# An antibody Fv against a DUF1871 protein

A leucine in a glycine-rich loop, flanked by helices, marks this site on the DUF1871 domain-containing protein from Planomicrobium. The binder is an antibody Fv. All structures and outcomes here are computational predictions, and none has been tested experimentally.

Target sequence: MVNEEMNKQAGIIMEEWDPLALGGGMYSNPIIDVIEQLQLLDDPSGLAKQIQSIYQISFGIWIPLEKCVAVSYKLLALKFEAKNII

Starting design: VH: QVQLVQSGGEVKKPGASVKVSCKASGYTSTDDVTSWVRQAPGQGLEWMGWIVSDIGLTKYAQKVQGRVSMTIDTHTSTANMELRSLRSDDTAVYYCAKLYRIDTSSGSRYYMDVWGQGTTVTVSS VL: DVVMTQSPLSLPVTLGQPASISCRSSQSLPEYLGRFSLSWFQQRPGQSPRRLIYKISNRDSGVPDRFSGSGSGTDFTLKISRVEAEDVGVYYCMQTYDGTLTFGGGTKVEIK

Modelled complex:
């Protein structure tokens, strides 16, 4: 399914992003939450603020918003591509 | 290449504290995670926690939460694990392990796994 | 709490024969995350552990190609296609869930 492939590719992006340099498998719940927000949001600024909030809740760390914006554009590019396939 | 050398073995009484050190050599990155893993005699591996070197973020296993402190001295490249209020079932070999981030030529990240030699801590009355 | 269950606990194997070790997790992850969560470690007698496999099936540097990992969902397998004498030791799976690392109980591989 298109959503399955989008989620798979989004998961890869978020694990590779690794903003706290923890290594693979260390962000399970935050990534699940980000992928849920990706389903709901279409704007990079809104998604970036959600990513920042999600990681702050999980780790107590404010990731710089500019990093969150950069990864949001990658995620939304996937979402745009998936919408065009449907 | 990258080596982790741990402090020597210790014998402690119940209720005491122990501090195990782990000195890294041969690595050039401060963006790494140090994990601590212990192994009781004849038993399997048990994760105790990790610390991120550049920000000091920690996570501890529930079993040792409240008794353990992990720190990194970046000047000396030395990680320390302190376990307080020792019990006989804390008798184990304590390992430090590091994941070193390596950026490949393709821009992908690989995390190299390195372990210390282990430190035997014996808790006996 | 995640529980990782390995089987068998002890695995005597004849030299040159295959070996297969199972690992089951009590925690299911969405498929898009499970790949990143599962590793295999080897601990030879008297030595520190070392990672053999990461991301379910990727061999670490210097790990012989007779080692392979597979699996999905909650069920994972480490295979040794032809056991050699140096493969004696204890093998552990490990799952990372939300930053918590959980090892399996171990499988002791011995030469018959």
């Amino acid at each position: 399914m298109v959503n399955e492939e989008m989620n798979k590719q989004a998961g890869i992006i978020m694990e590779e992003w690794d903003p706290l340099a923890l290594g693979g498998g260390m962000y399970s719940n935050p990534i699940i939450d980000v992928i849920e927000q990706l389903q709901l949001l279409d704007d990079p600024s809104g998604l970036a603020k959600q990513i920042q909030s999600i990681y702050q809740i999980s780790f107590g760390i404010w990731i710089p918003l500019e990093k969150c914006v950069a990864v949001s554009y990658k995620l939304l590019a996937l979402k745009f591509e998936a919408k065009n396939i449907i | 290449q990258v080596q982790l050398v741990q402090s020597g073995g210790e014998v402690k009484k119940p209720g005491a504290s122990v501090k195990v050190s782990c000195k890294a050599s041969g690595y050039t990155s401060t963006d790494d995670v140090t994990s601590w893993v212990r192994q009781a005699p004849g038993q399997g591996l048990e994760w105790m926690g990790w610390i991120v070197s550049d920000i000091g973020l920690t996570k501890y296993a529930q079993k040792v939460q409240g008794r353990v402190s992990m720190t990194i001295d970046t000047h000396t490249s030395t990680a320390n694990m302190e376990l307080r209020s020792l019990r006989s079932d804390d008798t184990a070999v304590y390992y430090c392990a590091k994941l070193y981030r390596i950026d490949t030529s393709s821009g992908s990240r690989y995390y190299m796994d390195v372990w210390g030699q282990g430190t035997t801590v014996t808790v006996s009355s | 709490d995640v529980v990782m269950t390995q089987s068998p606990l002890s695995l005597p194997v004849t030299l040159g024969q295959p070996a297969s070790i199972s690992c089951r997790s009590s925690q299911s992850l969405p498929e898009y995350l499970g790949r990143f969560s599962l590793s295999w470690f080897q601990q030879r007698p008297g030595q520190s552990p070392r990672r053999l496999i990461y991301k379910i099936s990727n061999r670490d540097s210097g790990v012989p190609d007779r080692f392979s990992g597979s699996g999905s969902g909650t069920d994972f397998t480490l295979k040794i296609s032809r056991v050699e004498a140096e493969d004696v030791g204890v093998y552990y799976c490990m799952q990372t869930y939300d930053g918590t690392l959980t090892f399996g109980g171990g499988t002791k591989v011995e030469i018959k």

Numbering runs sequentially along each chain, not by an antibody scheme. Binder residues are marked heavy-chain or light-chain, and all others belong to the target. Each candidate makes one replacement in the running best, initially the starting design, and is compared with it.

## The flanks of the site

How does heavy-chain L57F, in CDR-H2, fare?

Result: Predicted affinity decreases sharply. The leucine rests against target F59 and I61, whereas the phenylalanine cannot be placed reliably. A rigid ring may be too bulky here, though no dependable structure confirms this.

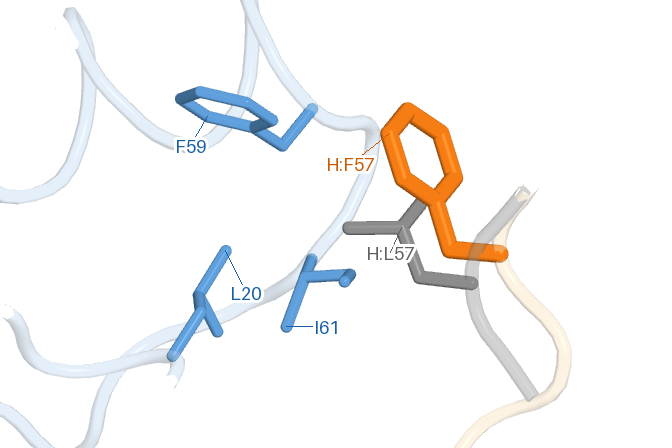
Heavy-chain L57F beside target L20, F59 and I61, with the old side chain gray, the new one orange and target residues blue. These views use one predicted model apiece and draw its polar contacts as dashes; some don't hold up in repeat predictions, and the text doesn't count them.

What does light-chain L29D do in CDR-L1?

Result: It is predicted to be damaging. The leucine only grazes target S28, and the aspartate's position is uncertain, so contacts do not explain the loss. Possibly the leucine supports the shape of its own loop.

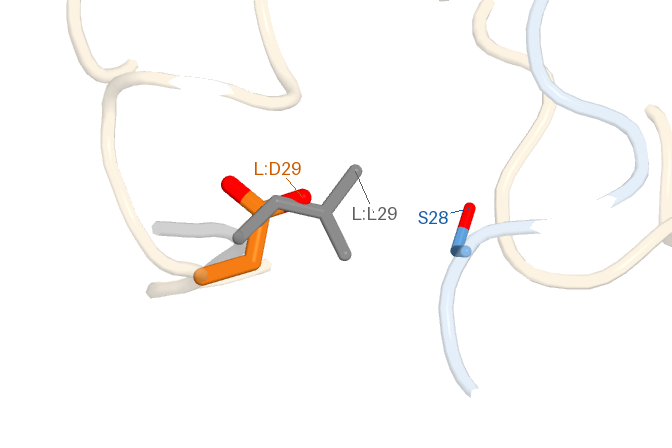
Light-chain L29D with target S28.

## CDR-H3 and the target loop

What follows from heavy-chain R109H, in CDR-H3?

Result: Predicted affinity is about the same, and the starting design remains the running best. Arginine hydrogen-bonds to the backbone of target E16, W17 and D18, while the shorter histidine scarcely reaches E16. Those bonds apparently contribute little overall.

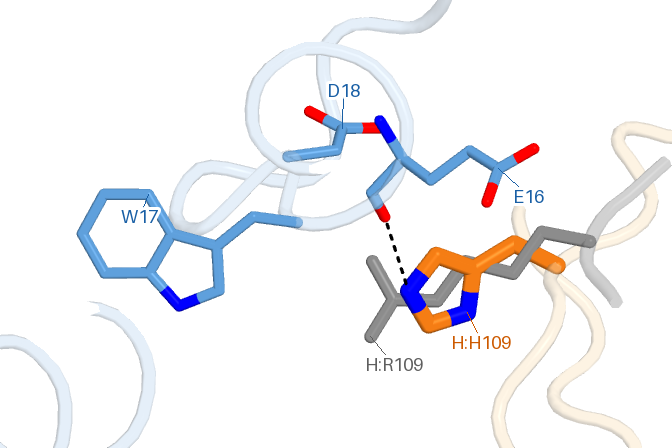
Heavy-chain R109H with target E16, W17 and D18.

How does heavy-chain L99K, at the base of CDR-H3, compare?

Result: Predicted affinity increases, and this candidate becomes the running best. Leucine merely brushes target L22, but lysine donates a hydrogen bond to its backbone, a plausible source of the gain.

Elsewhere, light-chain Y32 gains contact with target I32. Heavy-chain L57 leaves F59, heavy-chain R109 loses its bond to D18, and light-chain L101 leaves M26, so the benefit may reflect a wider adjustment.

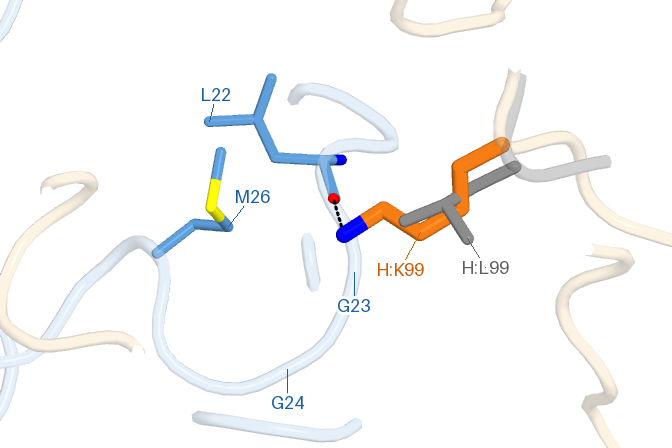
Heavy-chain L99K with target L22, G23, G24 and M26.

With that lysine carried forward, what is the effect of heavy-chain R109K?

Result: The replacement is predicted to be tolerated, but is not kept. Arginine's bond to the target E16 backbone disappears and lysine finds no lasting partner, while heavy-chain L57 regains F59. Again, the arginine seems dispensable.

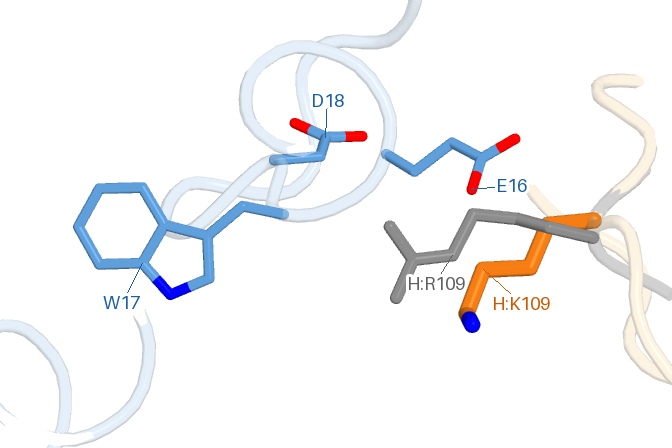
Heavy-chain R109K with target E16, W17 and D18.

What happens with heavy-chain Y111K, also in CDR-H3?

Result: Predicted affinity decreases. Tyrosine hydrogen-bonds to target D18 and lies against G23, whereas lysine bonds to the A21 backbone instead. Heavy-chain K99 also loses its bond to L22, although heavy-chain L57 regains F59. Glycine leaves its backbone open to a flat side chain, and losing that cover may be the cost.

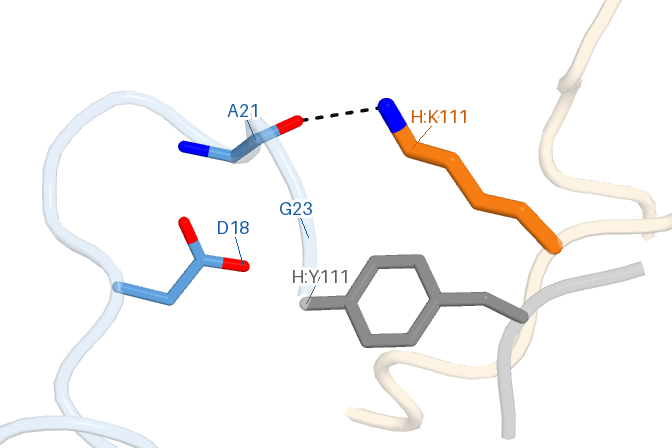
Heavy-chain Y111K with target D18, A21 and G23.

## Around target A21 and L22

How does heavy-chain V33I, in CDR-H1, turn out?

Result: Predicted affinity holds level, so valine stays. Both side chains nestle against target L22, and heavy-chain L57 recovers F59 in this candidate. There seems to be room for the extra carbon but no reward for it.

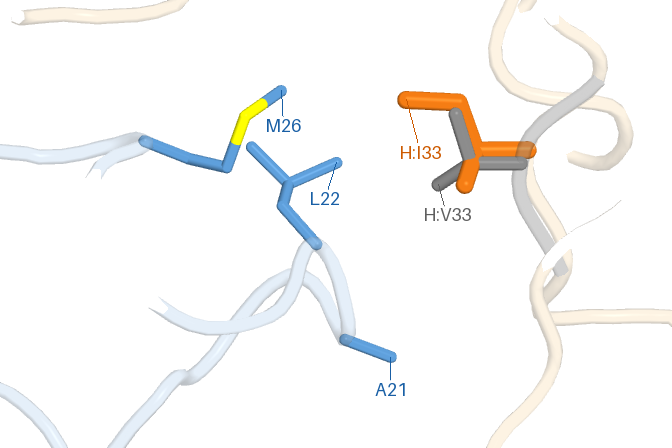
Heavy-chain V33I with target A21, L22 and M26.

What does heavy-chain Y111W do?

Result: Tryptophan is predicted to be tolerated, without displacing the running best. It gives up the hydrogen bond to target D18 but spreads over A21, L22 and G23. This suggests that the D18 bond is optional when a ring covers the loop.

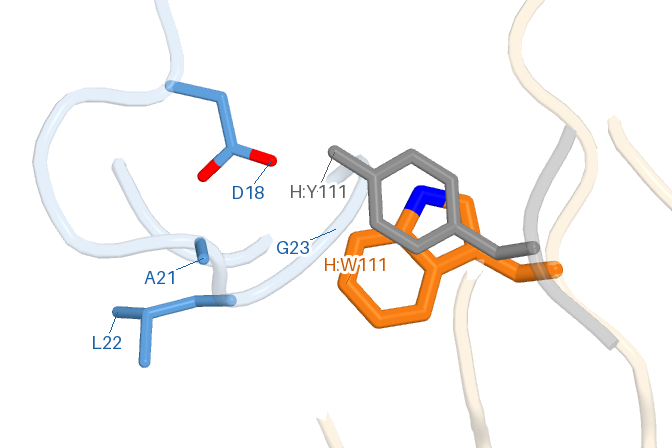
Heavy-chain Y111W with target D18, A21, L22 and G23.

What comes of heavy-chain D31E, in CDR-H1?

Result: There is little change in predicted affinity, and aspartate remains. Either acid sits against target A21, so the longer side chain preserves both charge and contact without adding a partner.

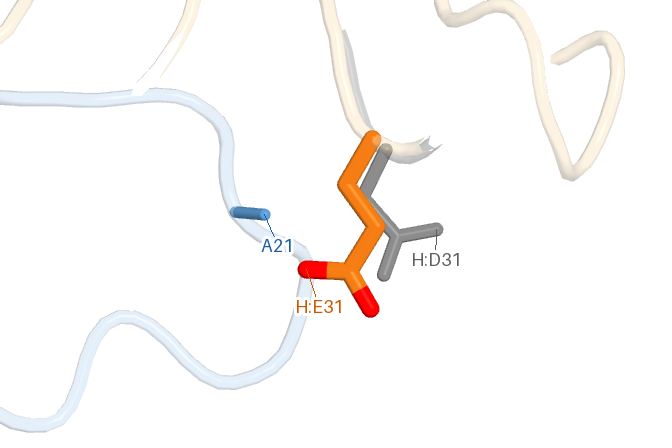
Heavy-chain D31E with target A21.

How does heavy-chain V52T, in CDR-H2, fare?

Result: It is predicted to be tolerated and is not carried forward. Valine presses against target L22, while threonine, similar in shape but polar, only skims it. Close hydrophobic contact from this position appears unnecessary.

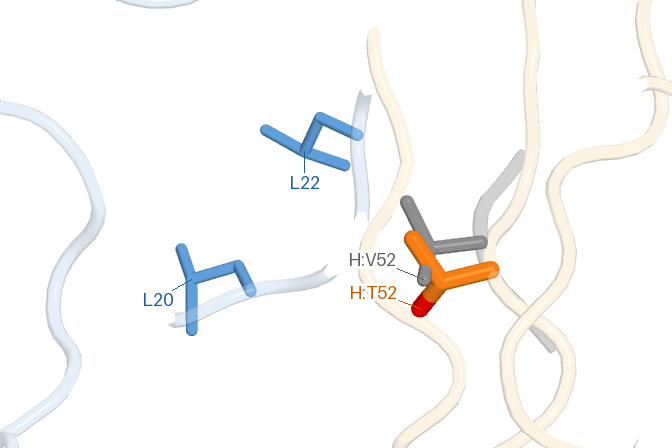
Heavy-chain V52T with target L20 and L22.

And how does heavy-chain V52S fare?

Result: Serine is predicted to be advantageous and joins heavy-chain K99 in the running best. Like threonine, it gives up most of valine's contact with target L22. This time, however, heavy-chain I55 gains contact with L20 and heavy-chain L57 with F59. Since threonine also has a hydroxyl, the likelier explanation is that a smaller, unbranched residue lets its neighbors settle against the target.

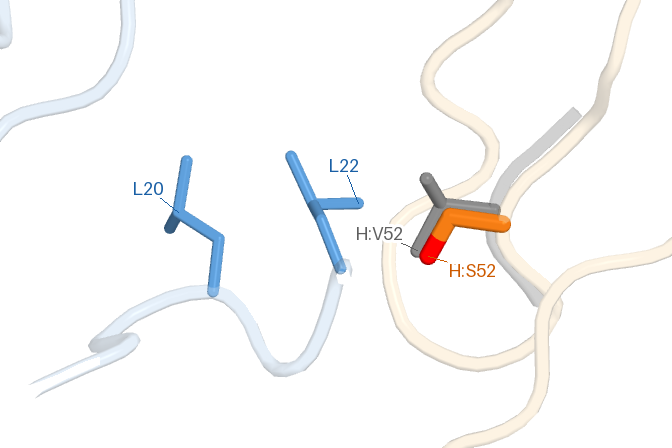
Heavy-chain V52S with target L20 and L22.

On this background, what follows from heavy-chain Y111R?

Result: Predicted affinity is essentially unchanged, and tyrosine stays. Arginine turns the hydrogen bond with target D18 into a salt bridge, bonds to the A21 backbone and still covers G23. Heavy-chain K99 loses its bond to L22, perhaps offsetting these gains. Tyrosine, tryptophan and arginine all have flat groups and contact G23, which may explain why they outperform lysine here.

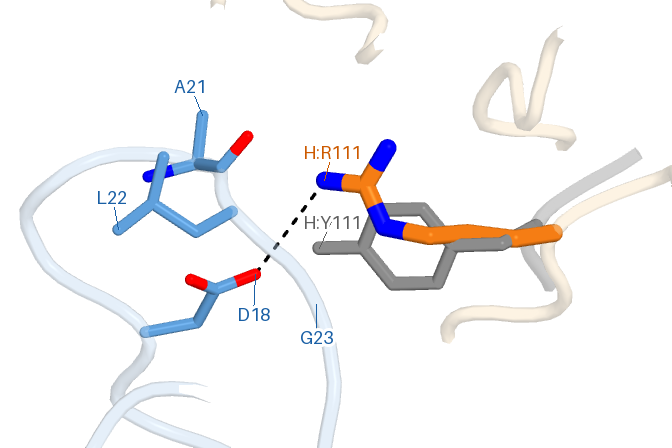
Heavy-chain Y111R with target D18, A21, L22 and G23.

## The patch at target L20 and I61

What is the effect of heavy-chain I55F, in CDR-H2?

Result: The ring is predicted to be tolerated, but is not adopted. It retains isoleucine's contact with target L20 and extends to I61, which heavy-chain L57 now also meets. The contacts alone do not explain why this added packing brings no benefit.

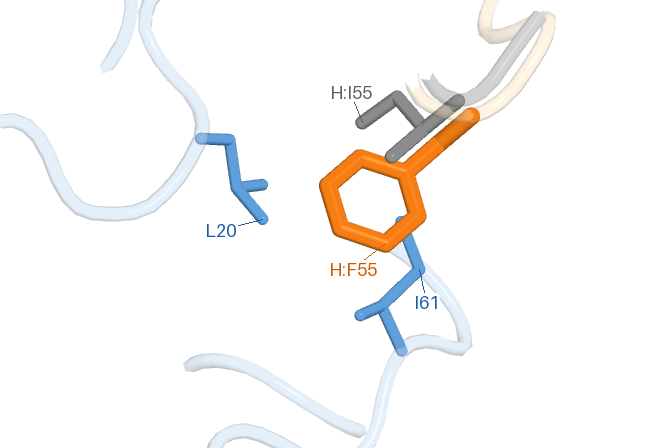
Heavy-chain I55F with target L20 and I61.

## The stretch from target G25 to N29

How does light-chain Y97F, in CDR-L3, compare?

Result: Predicted affinity barely moves, leaving the running best as it is. Removing the hydroxyl removes the hydrogen bond to target N29, but the ring still leans on S28, and light-chain Y32 picks up I31. The hydroxyl seems expendable.

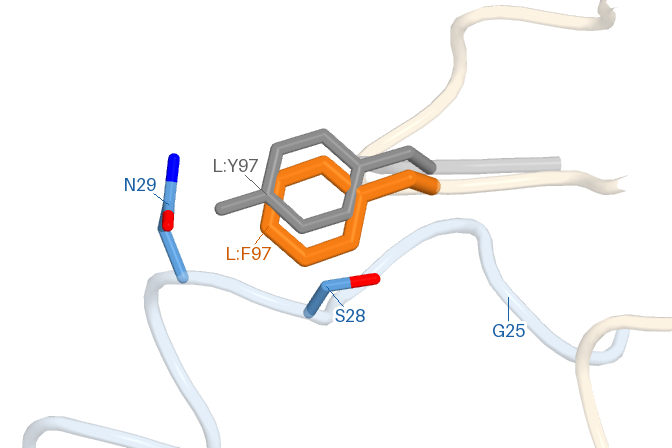
Light-chain Y97F with target G25, S28 and N29.

What happens with light-chain G99P, in the same loop?

Result: It is predicted to be severely damaging. Glycine makes a backbone-to-backbone hydrogen bond with target G25, whereas proline only brushes M26. Light-chain D98 and light-chain T96 also lose their hold on G25, and heavy-chain I55 leaves L20.

Light-chain S37 gains a bond to S28, and light-chain T96 and L101 both meet target M26, but these do not compensate. Proline lacks an amide hydrogen and restricts the backbone, which probably disrupts the pairing of the loops.

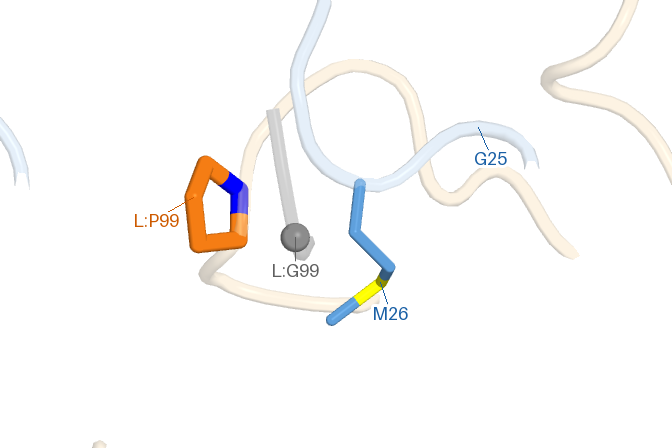
Light-chain G99P with target G25 and M26.

What does heavy-chain W50A do in CDR-H2?

Result: Predicted affinity decreases greatly. Tryptophan spans target L22 and M26, while alanine keeps no stable contact. Heavy-chain K99 also loses its bond to L22. New contacts from light-chain Y32 to I31 and light-chain R35 to I12 apparently cannot replace the broad hydrophobic surface of the indole.

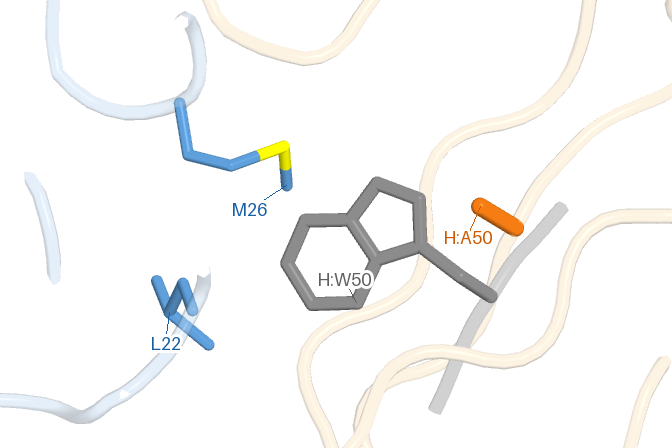
Heavy-chain W50A with target L22 and M26.

How does light-chain D98E, in CDR-L3, turn out?

Result: Glutamate is predicted to be strongly damaging. Aspartate fits against target S28 and N29, hydrogen-bonding to their backbones and the N29 side chain, while its own backbone bonds to G25 and S28. Glutamate retains only packing and a side-chain bond with N29.

Light-chain Y97 also loses S28 and N29, and light-chain G99 loses its bond to G25. With the charge unchanged, the extra length is the likely cause.

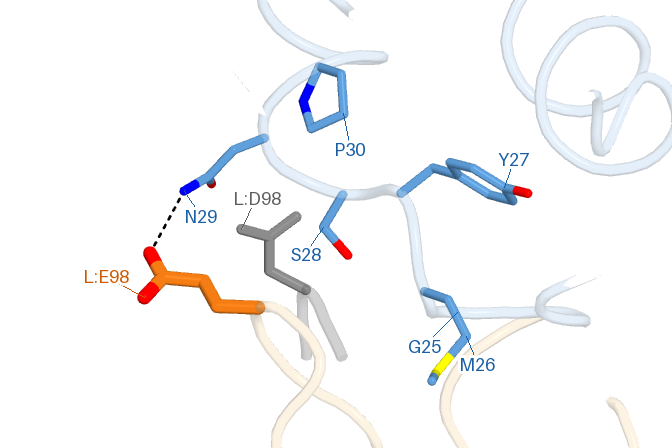
Light-chain D98E with target G25, M26, Y27, S28, N29 and P30.

## The whole interface

The overall best design carries heavy-chain L99K and V52S. Its predicted affinity is far higher than that of the starting design, and its interface is modelled with moderate confidence.

Final design: VH: QVQLVQSGGEVKKPGASVKVSCKASGYTSTDDVTSWVRQAPGQGLEWMGWISSDIGLTKYAQKVQGRVSMTIDTHTSTANMELRSLRSDDTAVYYCAKKYRIDTSSGSRYYMDVWGQGTTVTVSS VL: DVVMTQSPLSLPVTLGQPASISCRSSQSLPEYLGRFSLSWFQQRPGQSPRRLIYKISNRDSGVPDRFSGSGSGTDFTLKISRVEAEDVGVYYCMQTYDGTLTFGGGTKVEIK

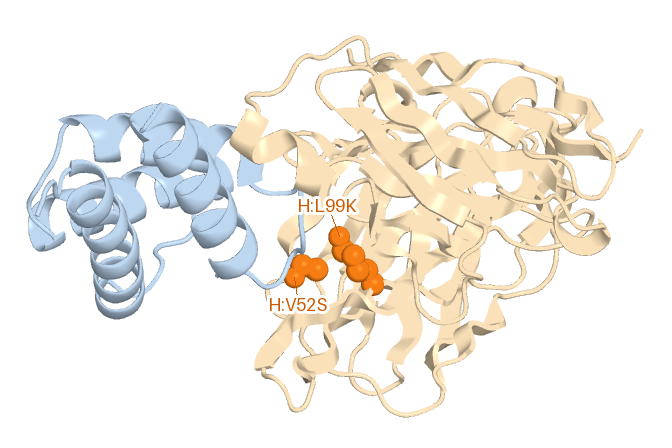
The final complex, with the target pale blue, the binder pale orange and the side chains that differ from the start as orange spheres.

## What this target wants from a binder

The predictions favor a close fit to the target loop, including its exposed backbone. That means a large aromatic at heavy-chain 50 against target L22 and M26, a lysine at heavy-chain 99 reaching the L22 backbone, and a flat group at heavy-chain 111 over G23. A small serine at heavy-chain 52 appears to help neighboring hydrophobic residues reach L20 and F59.

Along target G25 to N29, they favor the short aspartate at light-chain 98 and the glycine at light-chain 99. Light-chain Y32, L33 and F36 cover the target's helices, though no candidate tests them. Heavy-chain 31, 33, 55 and 109 and light-chain 97 accept the replacements tried without a predicted gain.

The predictions argue most strongly against alanine at heavy-chain 50, phenylalanine at heavy-chain 57, glutamate at light-chain 98 and proline at light-chain 99. They also disfavor lysine at heavy-chain 111 and aspartate at light-chain 29.